Variants of a nanobody against Branchiostoma GM2A: a design review

The target is GM2A from Branchiostoma, the lancelet; the sequence used here may be one domain of the full protein. In humans, the GM2 activator protein helps a lysosomal enzyme break down the ganglioside GM2. The binder is a nanobody of 120 residues. Everything below, structures and rankings alike, is computed; no assay has tested any of these designs. Both chains are numbered sequentially from their first residue, so the nanobody numbers do not follow an antibody scheme.

Target sequence: MILKTALFVAMVMVFTPASESHSFSDCGGSAIKVDFGSIRLPDPIVLRAGRQESIGVKASLKKDLPDRLKVKVKVEKKILWGYVTVPCVNELGSCTYDIACNTPIVSQLGIKCPVKAGDHNLNKVITIPNISIPSFLASGQYKLRAEVRSYYSGEMLGCGQAQLAIST

Starting nanobody: QVQLQESGGGLVQPGGSLRLSCTASESISSFYMMGWYRQISGKERELVARIFIELGATDYSDSVKGRFTITRDNTKNTVYLQMNSLKRGDTAVYYCNAYDVVDNKLYEIWGQGTQVTVSS

Modelled complex:
């Protein structure tokens, strides 16, 4: 009984188109074009301290990126009747990030500055930091919008939207 | 420091109703969430109902759905818990709770609790 049920579930997952627990779309920008078909993320994304997660993405840049960016992120969690905004808490959630070449995430992702125009391919295994997540923000479906702007001019260089499945 | 003041607790017969109030010492319009938890004697504190302040979205535990309603009045800095069709199992200390986000830090705020006793 249990083994046959597990095999049935596995076969359904293999033979249906991947149920989109992750989806992505472009929302604009003058410079960054992400190849959304190239995105590799765990499904669901497991936010557990010390866990290693593989990520991948390809993008093309129409011009060199400035050496300092503002990345504005809005995160919303699905609840029964819609979405609620996830606030920025300890640099997680709906935050605005000041990203310069000396910011730790840049080296952790293996990004070398200056980031030149052309094609870029990111493939990296990252370690999930020790983070405290309130229980009402645990596992679920999330909507994310990220805008990448020049710190200096405010020009929107890129914009992406995603629906993501997250587990804790 | 933000303070939460609960009121409306008391003794009620099974099938009866009570309305709890929780008034904050400051404006609630900037809070992330307010809600009610309860502690039944000998058990851990559990969610009853919560309201996300920005859009007014609500969430309820399964044990109270259809019987309890959380609402807010931003002009009075108050959230309410209307409790209908009360059962003996609803006997507990009810705590008002709020989450406020200031400078990227989450602040958890609790009231002192109000006793609700359902007994004939």

The site on the target is mostly nonpolar. Strand residues I79, G82, Y83, V84 and T85 lie beside loop residues W81, P87, C88, V89, N90 and E91. P134, in another loop, leads to F136 and L137 in a helix. Greasy side chains offer surfaces to pack against, while strand and loop backbone offers hydrogen bonds. The starting nanobody has no confident modelled pose, so its own contacts cannot be described. It serves as the first current lead.

1. The first variant carries N104Q, in CDR3, and ranks better than the starting design. No reliable contacts are available for the binder's N104. In the new model, Q104 packs against target residues C88 and V89, its side chain hydrogen-bonds to the backbone of E91, and its backbone pairs with that of N90. Glutamine keeps asparagine's amide but is longer, which may help it reach E91. With no starting pose to compare, that remains a guess. N104Q is carried forward.

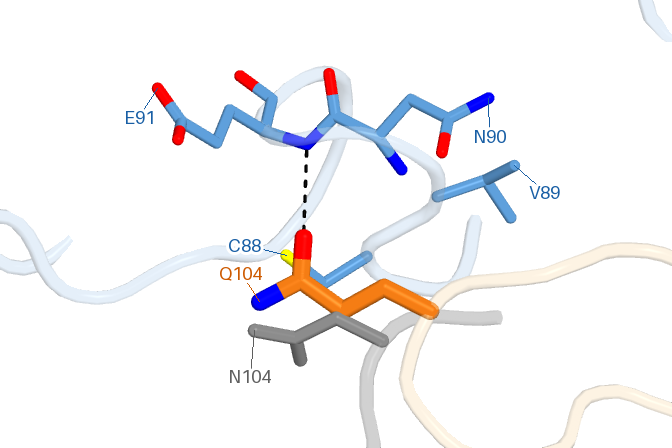
Close-up of N104Q, with the old side chain in gray, the new one in orange, and target residues C88, V89, N90 and E91 in blue. Here and below, any dashes link polar atoms that lie close in one sampled model; a bond that most other predictions lack is treated as absent in the text.

2. L106M, also in CDR3, ranks about level with the current lead. The binder's L106 packs on the target's P134; M106 keeps that contact and adds V89. Nearby, the binder's F52 gains packing on F136, but V101 gives up its contact with V89. Leucine and methionine are both nonpolar and similar in size, so a near-even exchange is plausible. The lead keeps L106.

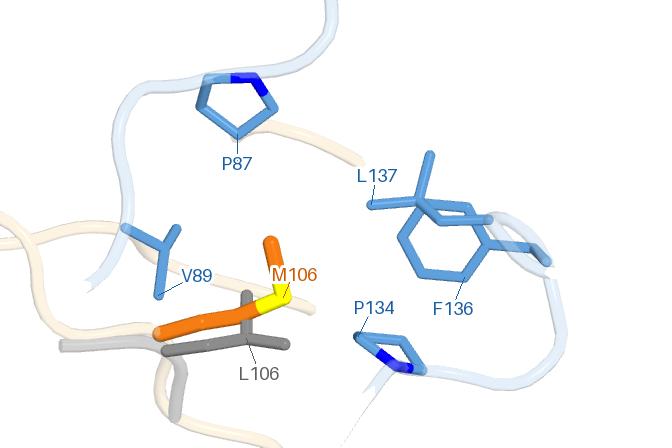
Close-up of L106M, with target residues P87, V89, P134, F136 and L137.

3. F52I + Q104H joins a CDR2 mutation to one in CDR3, and the pair ranks far lower than the current lead. In the lead, the binder's F52 packs on I79 and V84, while Q104 holds its contacts with C88, V89, N90 and E91. The variant has no pose reliable enough to show what replaces them. Because the two mutations arrive together, neither can be blamed on this evidence alone. Both are dropped.

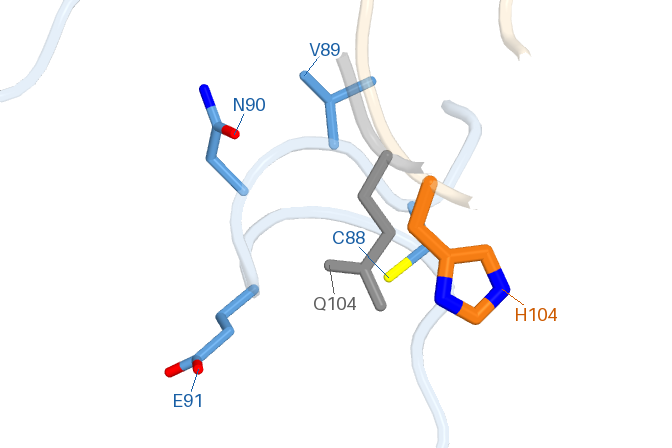
Close-up of Q104H, with target residues C88, V89, N90 and E91.

4. T58I + L106F, in CDR2 and CDR3, ranks about the same as the current lead. The binder's T58 makes only marginal contact with I79 and W81, and I58 only grazes W81. F106 is more engaged: beyond P134, it packs on P87, V89 and L137. F52 also gains F136, while V101 loses V89. The larger aromatic ring probably explains the wider reach of F106, yet the added contacts bring no predicted gain for the pair. The lead is unchanged.

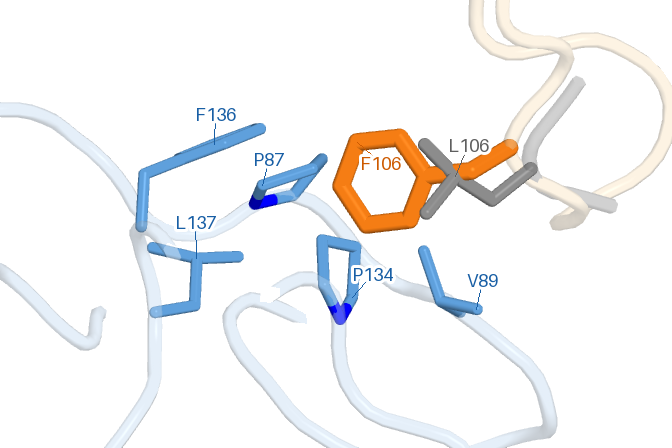
Close-up of L106F, with target residues P87, V89, P134 and L137 among those drawn.

5. F52L, a single mutation in CDR2, ranks far lower than the current lead. The binder's F52 packs on I79 and V84, two nonpolar strand residues of the target. L52 comes without a trustworthy pose, so its contacts cannot be compared. Leucine is also nonpolar, which suggests that greasiness alone is not enough here and that the aromatic ring matters. F52 stays.

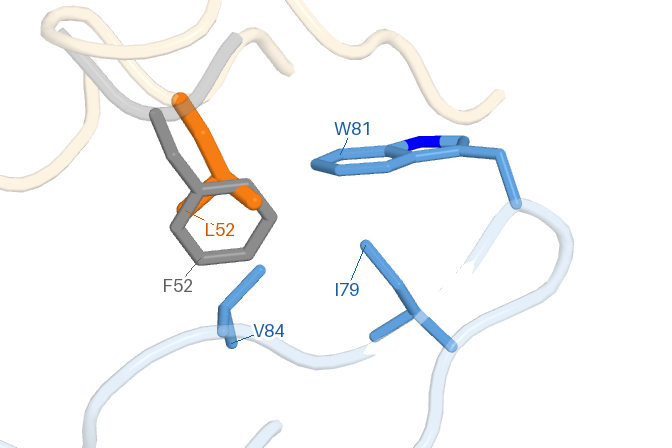
Close-up of F52L, with target residues I79, W81 and V84.

6. Y32M, in CDR1, ranks far lower than the current lead. The binder's Y32 packs on P87 and F136, and its side chain hydrogen-bonds to the backbone of T85. For M32, the model settles on no dependable placement. Methionine is nonpolar but has neither the ring nor the hydroxyl of tyrosine; losing one or both may account for the drop, and this variant cannot say which. Y32 remains in the lead.

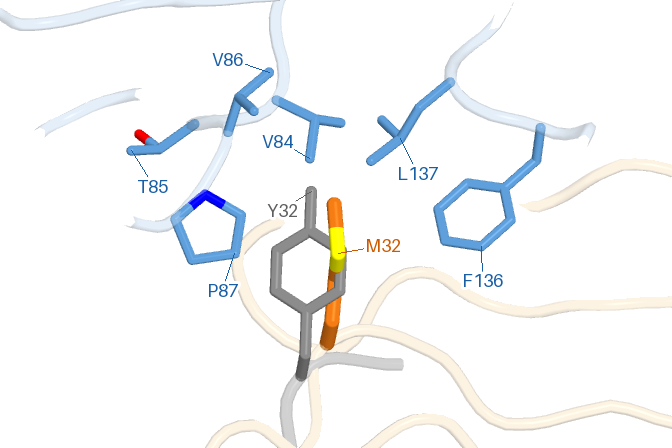
Close-up of Y32M, with target residues T85, P87 and F136 among those drawn.

7. V101I + Q104M, both in CDR3, ranks far lower than the current lead. V101 packs on the target's P87 and V89, next to the area Q104 covers through C88, V89, N90 and E91. No confident arrangement emerges for the variant. Methionine lacks the amide that lets Q104 hydrogen-bond to the E91 backbone, a possible part of the problem, but the contribution of V101I is not separated. Neither mutation is kept.

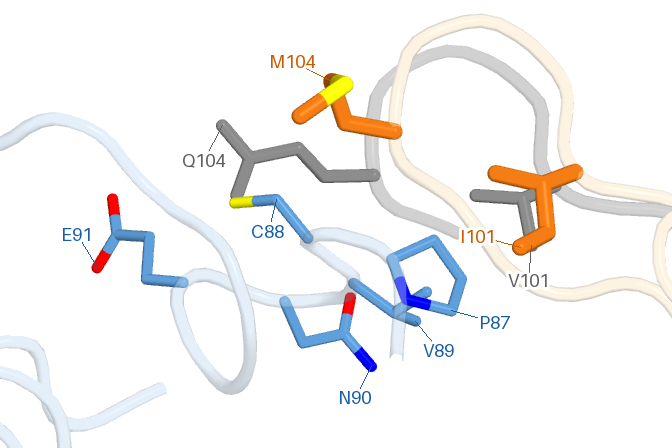
Close-up of V101I and Q104M, with target residues P87, C88, V89, N90 and E91.

8. L55N, in CDR2, ranks better than the current lead. The binder's L55 has no steady contact with the target, whereas the N55 side chain hydrogen-bonds to the backbone of Y83. Its neighbor E54 now forms hydrogen bonds with T85, one to the backbone and one to the residue's side chain. The likely reason is polarity: asparagine can hydrogen-bond to exposed strand backbone, and leucine's side chain cannot. L55N joins N104Q in the lead.

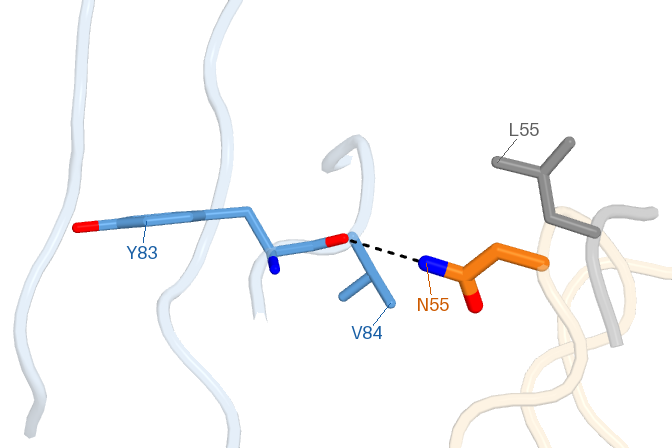
Close-up of L55N, with target residues Y83 and V84.

9. F52I, tried alone on the updated background, ranks far lower than the current lead. I52 still packs on the target's V84 but loses I79, and the binder's E54 loses its hydrogen bond to the T85 backbone. Isoleucine is nonpolar but smaller than phenylalanine and has no ring, which fits the poor ranking. This isolates F52I as costly, at least in this background. F52 is retained.

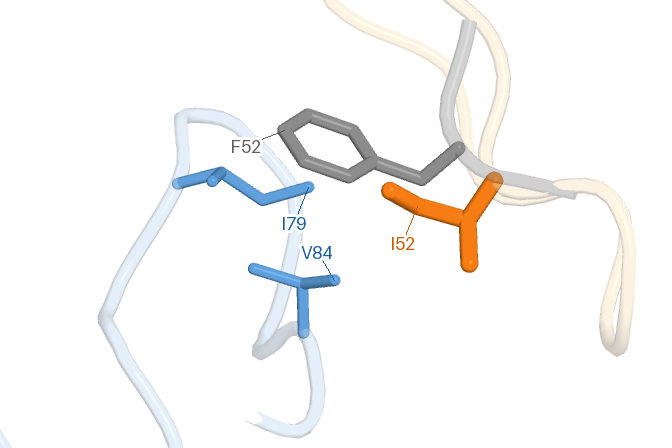
Close-up of F52I, with target residues I79 and V84.

10. Y32F + A57L, in CDR1 and CDR2, ranks better than the current lead. Y32 packs on T85, P87 and F136 and hydrogen-bonds to the T85 backbone. F32 gives up that bond and the T85 packing, keeps P87 and F136, and adds L137. A57 only brushes I79 and V84, while L57 packs on I79 and G82. The binder's R50 also gains packing on F136. More nonpolar contact may outweigh the lost hydrogen bond, though the pair does not reveal each mutation's share. Both enter the lead.

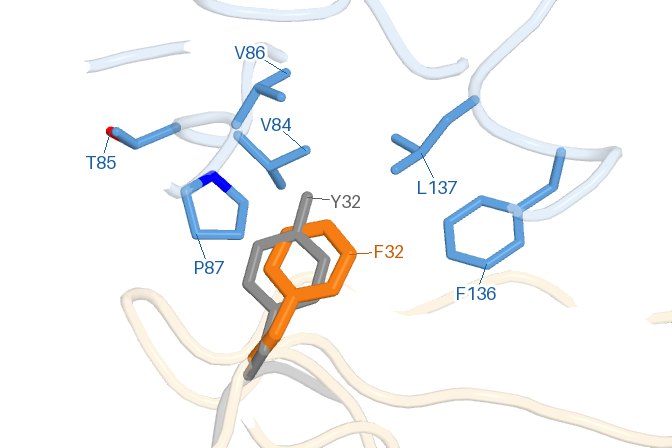
Close-up of Y32F, with target residues T85, P87, F136 and L137 among those drawn.

11. N55G, in CDR2, ranks lower than the current lead. The side chain of N55 hydrogen-bonds to the Y83 backbone; G55 has no steady contact with the target. Both hydrogen bonds between the binder's E54 and T85 disappear as well. Glycine has no side chain with which to replace the asparagine amide, a simple explanation for the first loss. N55 stays.

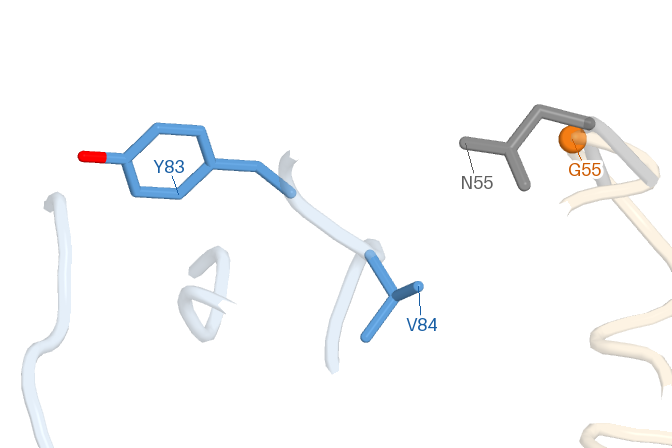
Close-up of N55G, with target residues Y83 and V84.

12. V102I + L106M, in CDR3, ranks about even with the current lead. Neither V102 nor I102 makes steady contact with the target, and M106 packs on V89 and P134 just as L106 does. Elsewhere, the binder's E54 gains packing on T85 while V101 loses V89. The swaps are between nonpolar side chains, in keeping with so little change. Neither is carried forward.

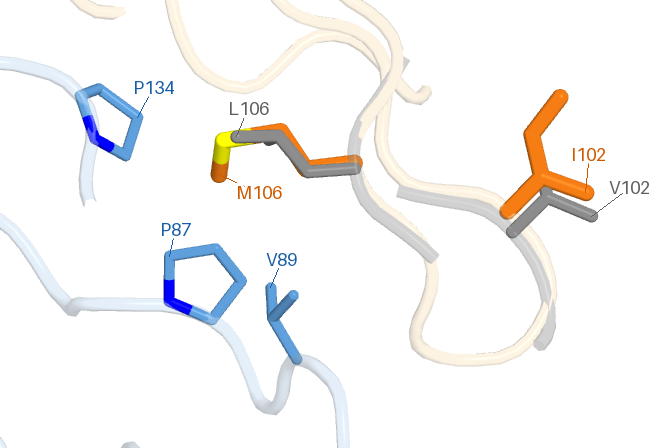
Close-up of V102I and L106M, with target residues P87, V89 and P134.

13. E54N + Q104G, in CDR2 and CDR3, ranks far lower than the current lead. E54 makes two hydrogen bonds to T85, but N54 hardly meets that residue. Q104 packs on C88 and hydrogen-bonds through its side chain to the E91 backbone; G104 keeps only the backbone pairing with N90. The loss of side-chain hydrogen bonds at both positions probably contributes, but their separate costs are unknown. The lead keeps E54 and Q104.

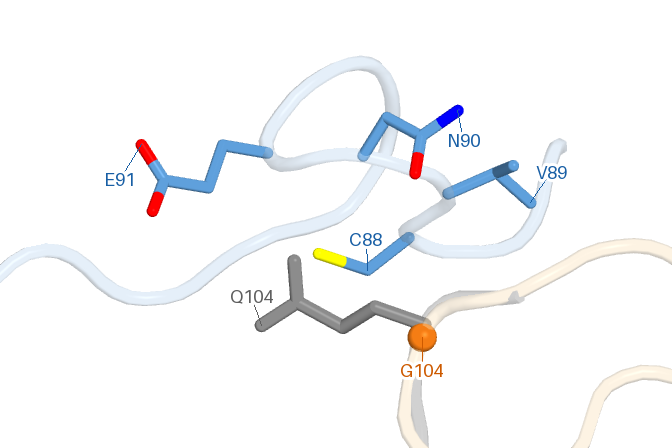
Close-up of Q104G, with target residues C88, V89, N90 and E91.

14. F31L + M33A, both in CDR1, ranks better than the current lead. Neither F31 nor L31 has a steady contact with the target. M33 packs on F136, and A33 loses that contact. Meanwhile, the binder's L57 shifts from I79 toward Y83 and V84. These contacts do not clearly explain the improvement, and the two mutations are not separated. Both are carried forward.

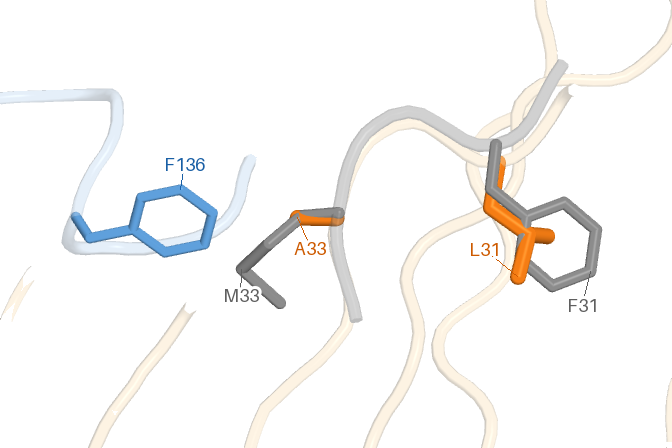
Close-up of F31L and M33A, with target residue F136.

15. N55G, now on the updated lead, ranks lower than it. As on the earlier background, the hydrogen bond to the Y83 backbone goes, along with both E54 bonds to T85. L57 also loses V84, though F32 gains it. The missing asparagine side chain again offers a reasonable explanation. N55 is kept.

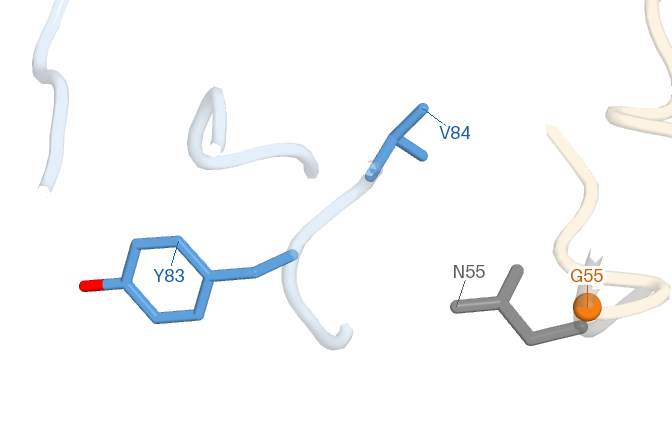
Close-up of N55G, with target residues Y83 and V84.

The best design overall is therefore the lead carrying N104Q, L55N, Y32F, A57L, F31L and M33A. It ranks far better than the starting nanobody, and its modelled interface is confident.

Final nanobody: QVQLQESGGGLVQPGGSLRLSCTASESISSLFAMGWYRQISGKERELVARIFIENGLTDYSDSVKGRFTITRDNTKNTVYLQMNSLKRGDTAVYYCNAYDVVDQKLYEIWGQGTQVTVSS

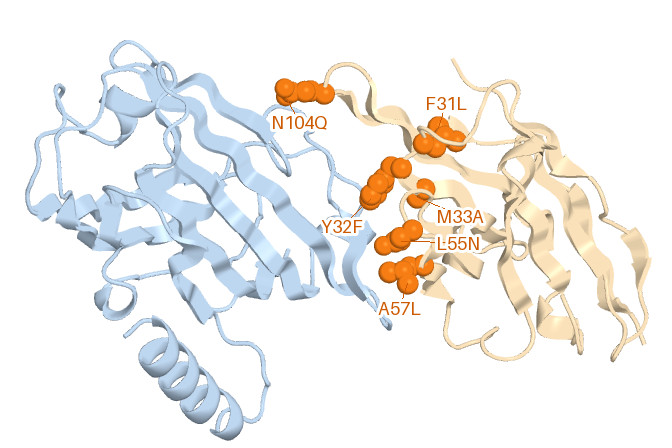
The whole final complex, with the target in pale blue, the nanobody in pale orange, and side chains that differ from the start shown as orange spheres.

The predictions favor a binder that combines nonpolar packing with a few well-placed hydrogen bonds. At position 52, they favor phenylalanine, which packs on I79, V84 and F136 in the final model; leucine and isoleucine each fare far worse alone. Position 32 appears to want an aromatic ring near P87 and F136. Phenylalanine is accepted there, though its benefit is tied to A57L, while methionine does badly. L57 adds nonpolar contact along the strand, with the same doubt about credit.

Polar side chains suit the exposed backbone. N55 is the clearest case: it improves on leucine, and glycine ranks lower on two backgrounds. Q104 is favored over the original asparagine. Histidine, methionine and glycine there all appear in far worse variants, but always with a second mutation, so avoiding them is prudent rather than proven. E54 is worth keeping for its bonds to T85, although E54N was never tested alone.

Position 106 is more tolerant: methionine changes little, and phenylalanine gains contacts without a better ranking in its pair. V101 packs on P87 and V89, but its one replacement came with Q104M, so its importance is unsettled. The gain from F31L and M33A is also shared and largely unexplained. Above all, the predictions advise against trimming the ring at 52 or removing the amide at 55, and against judging a mutation by its number of contacts alone.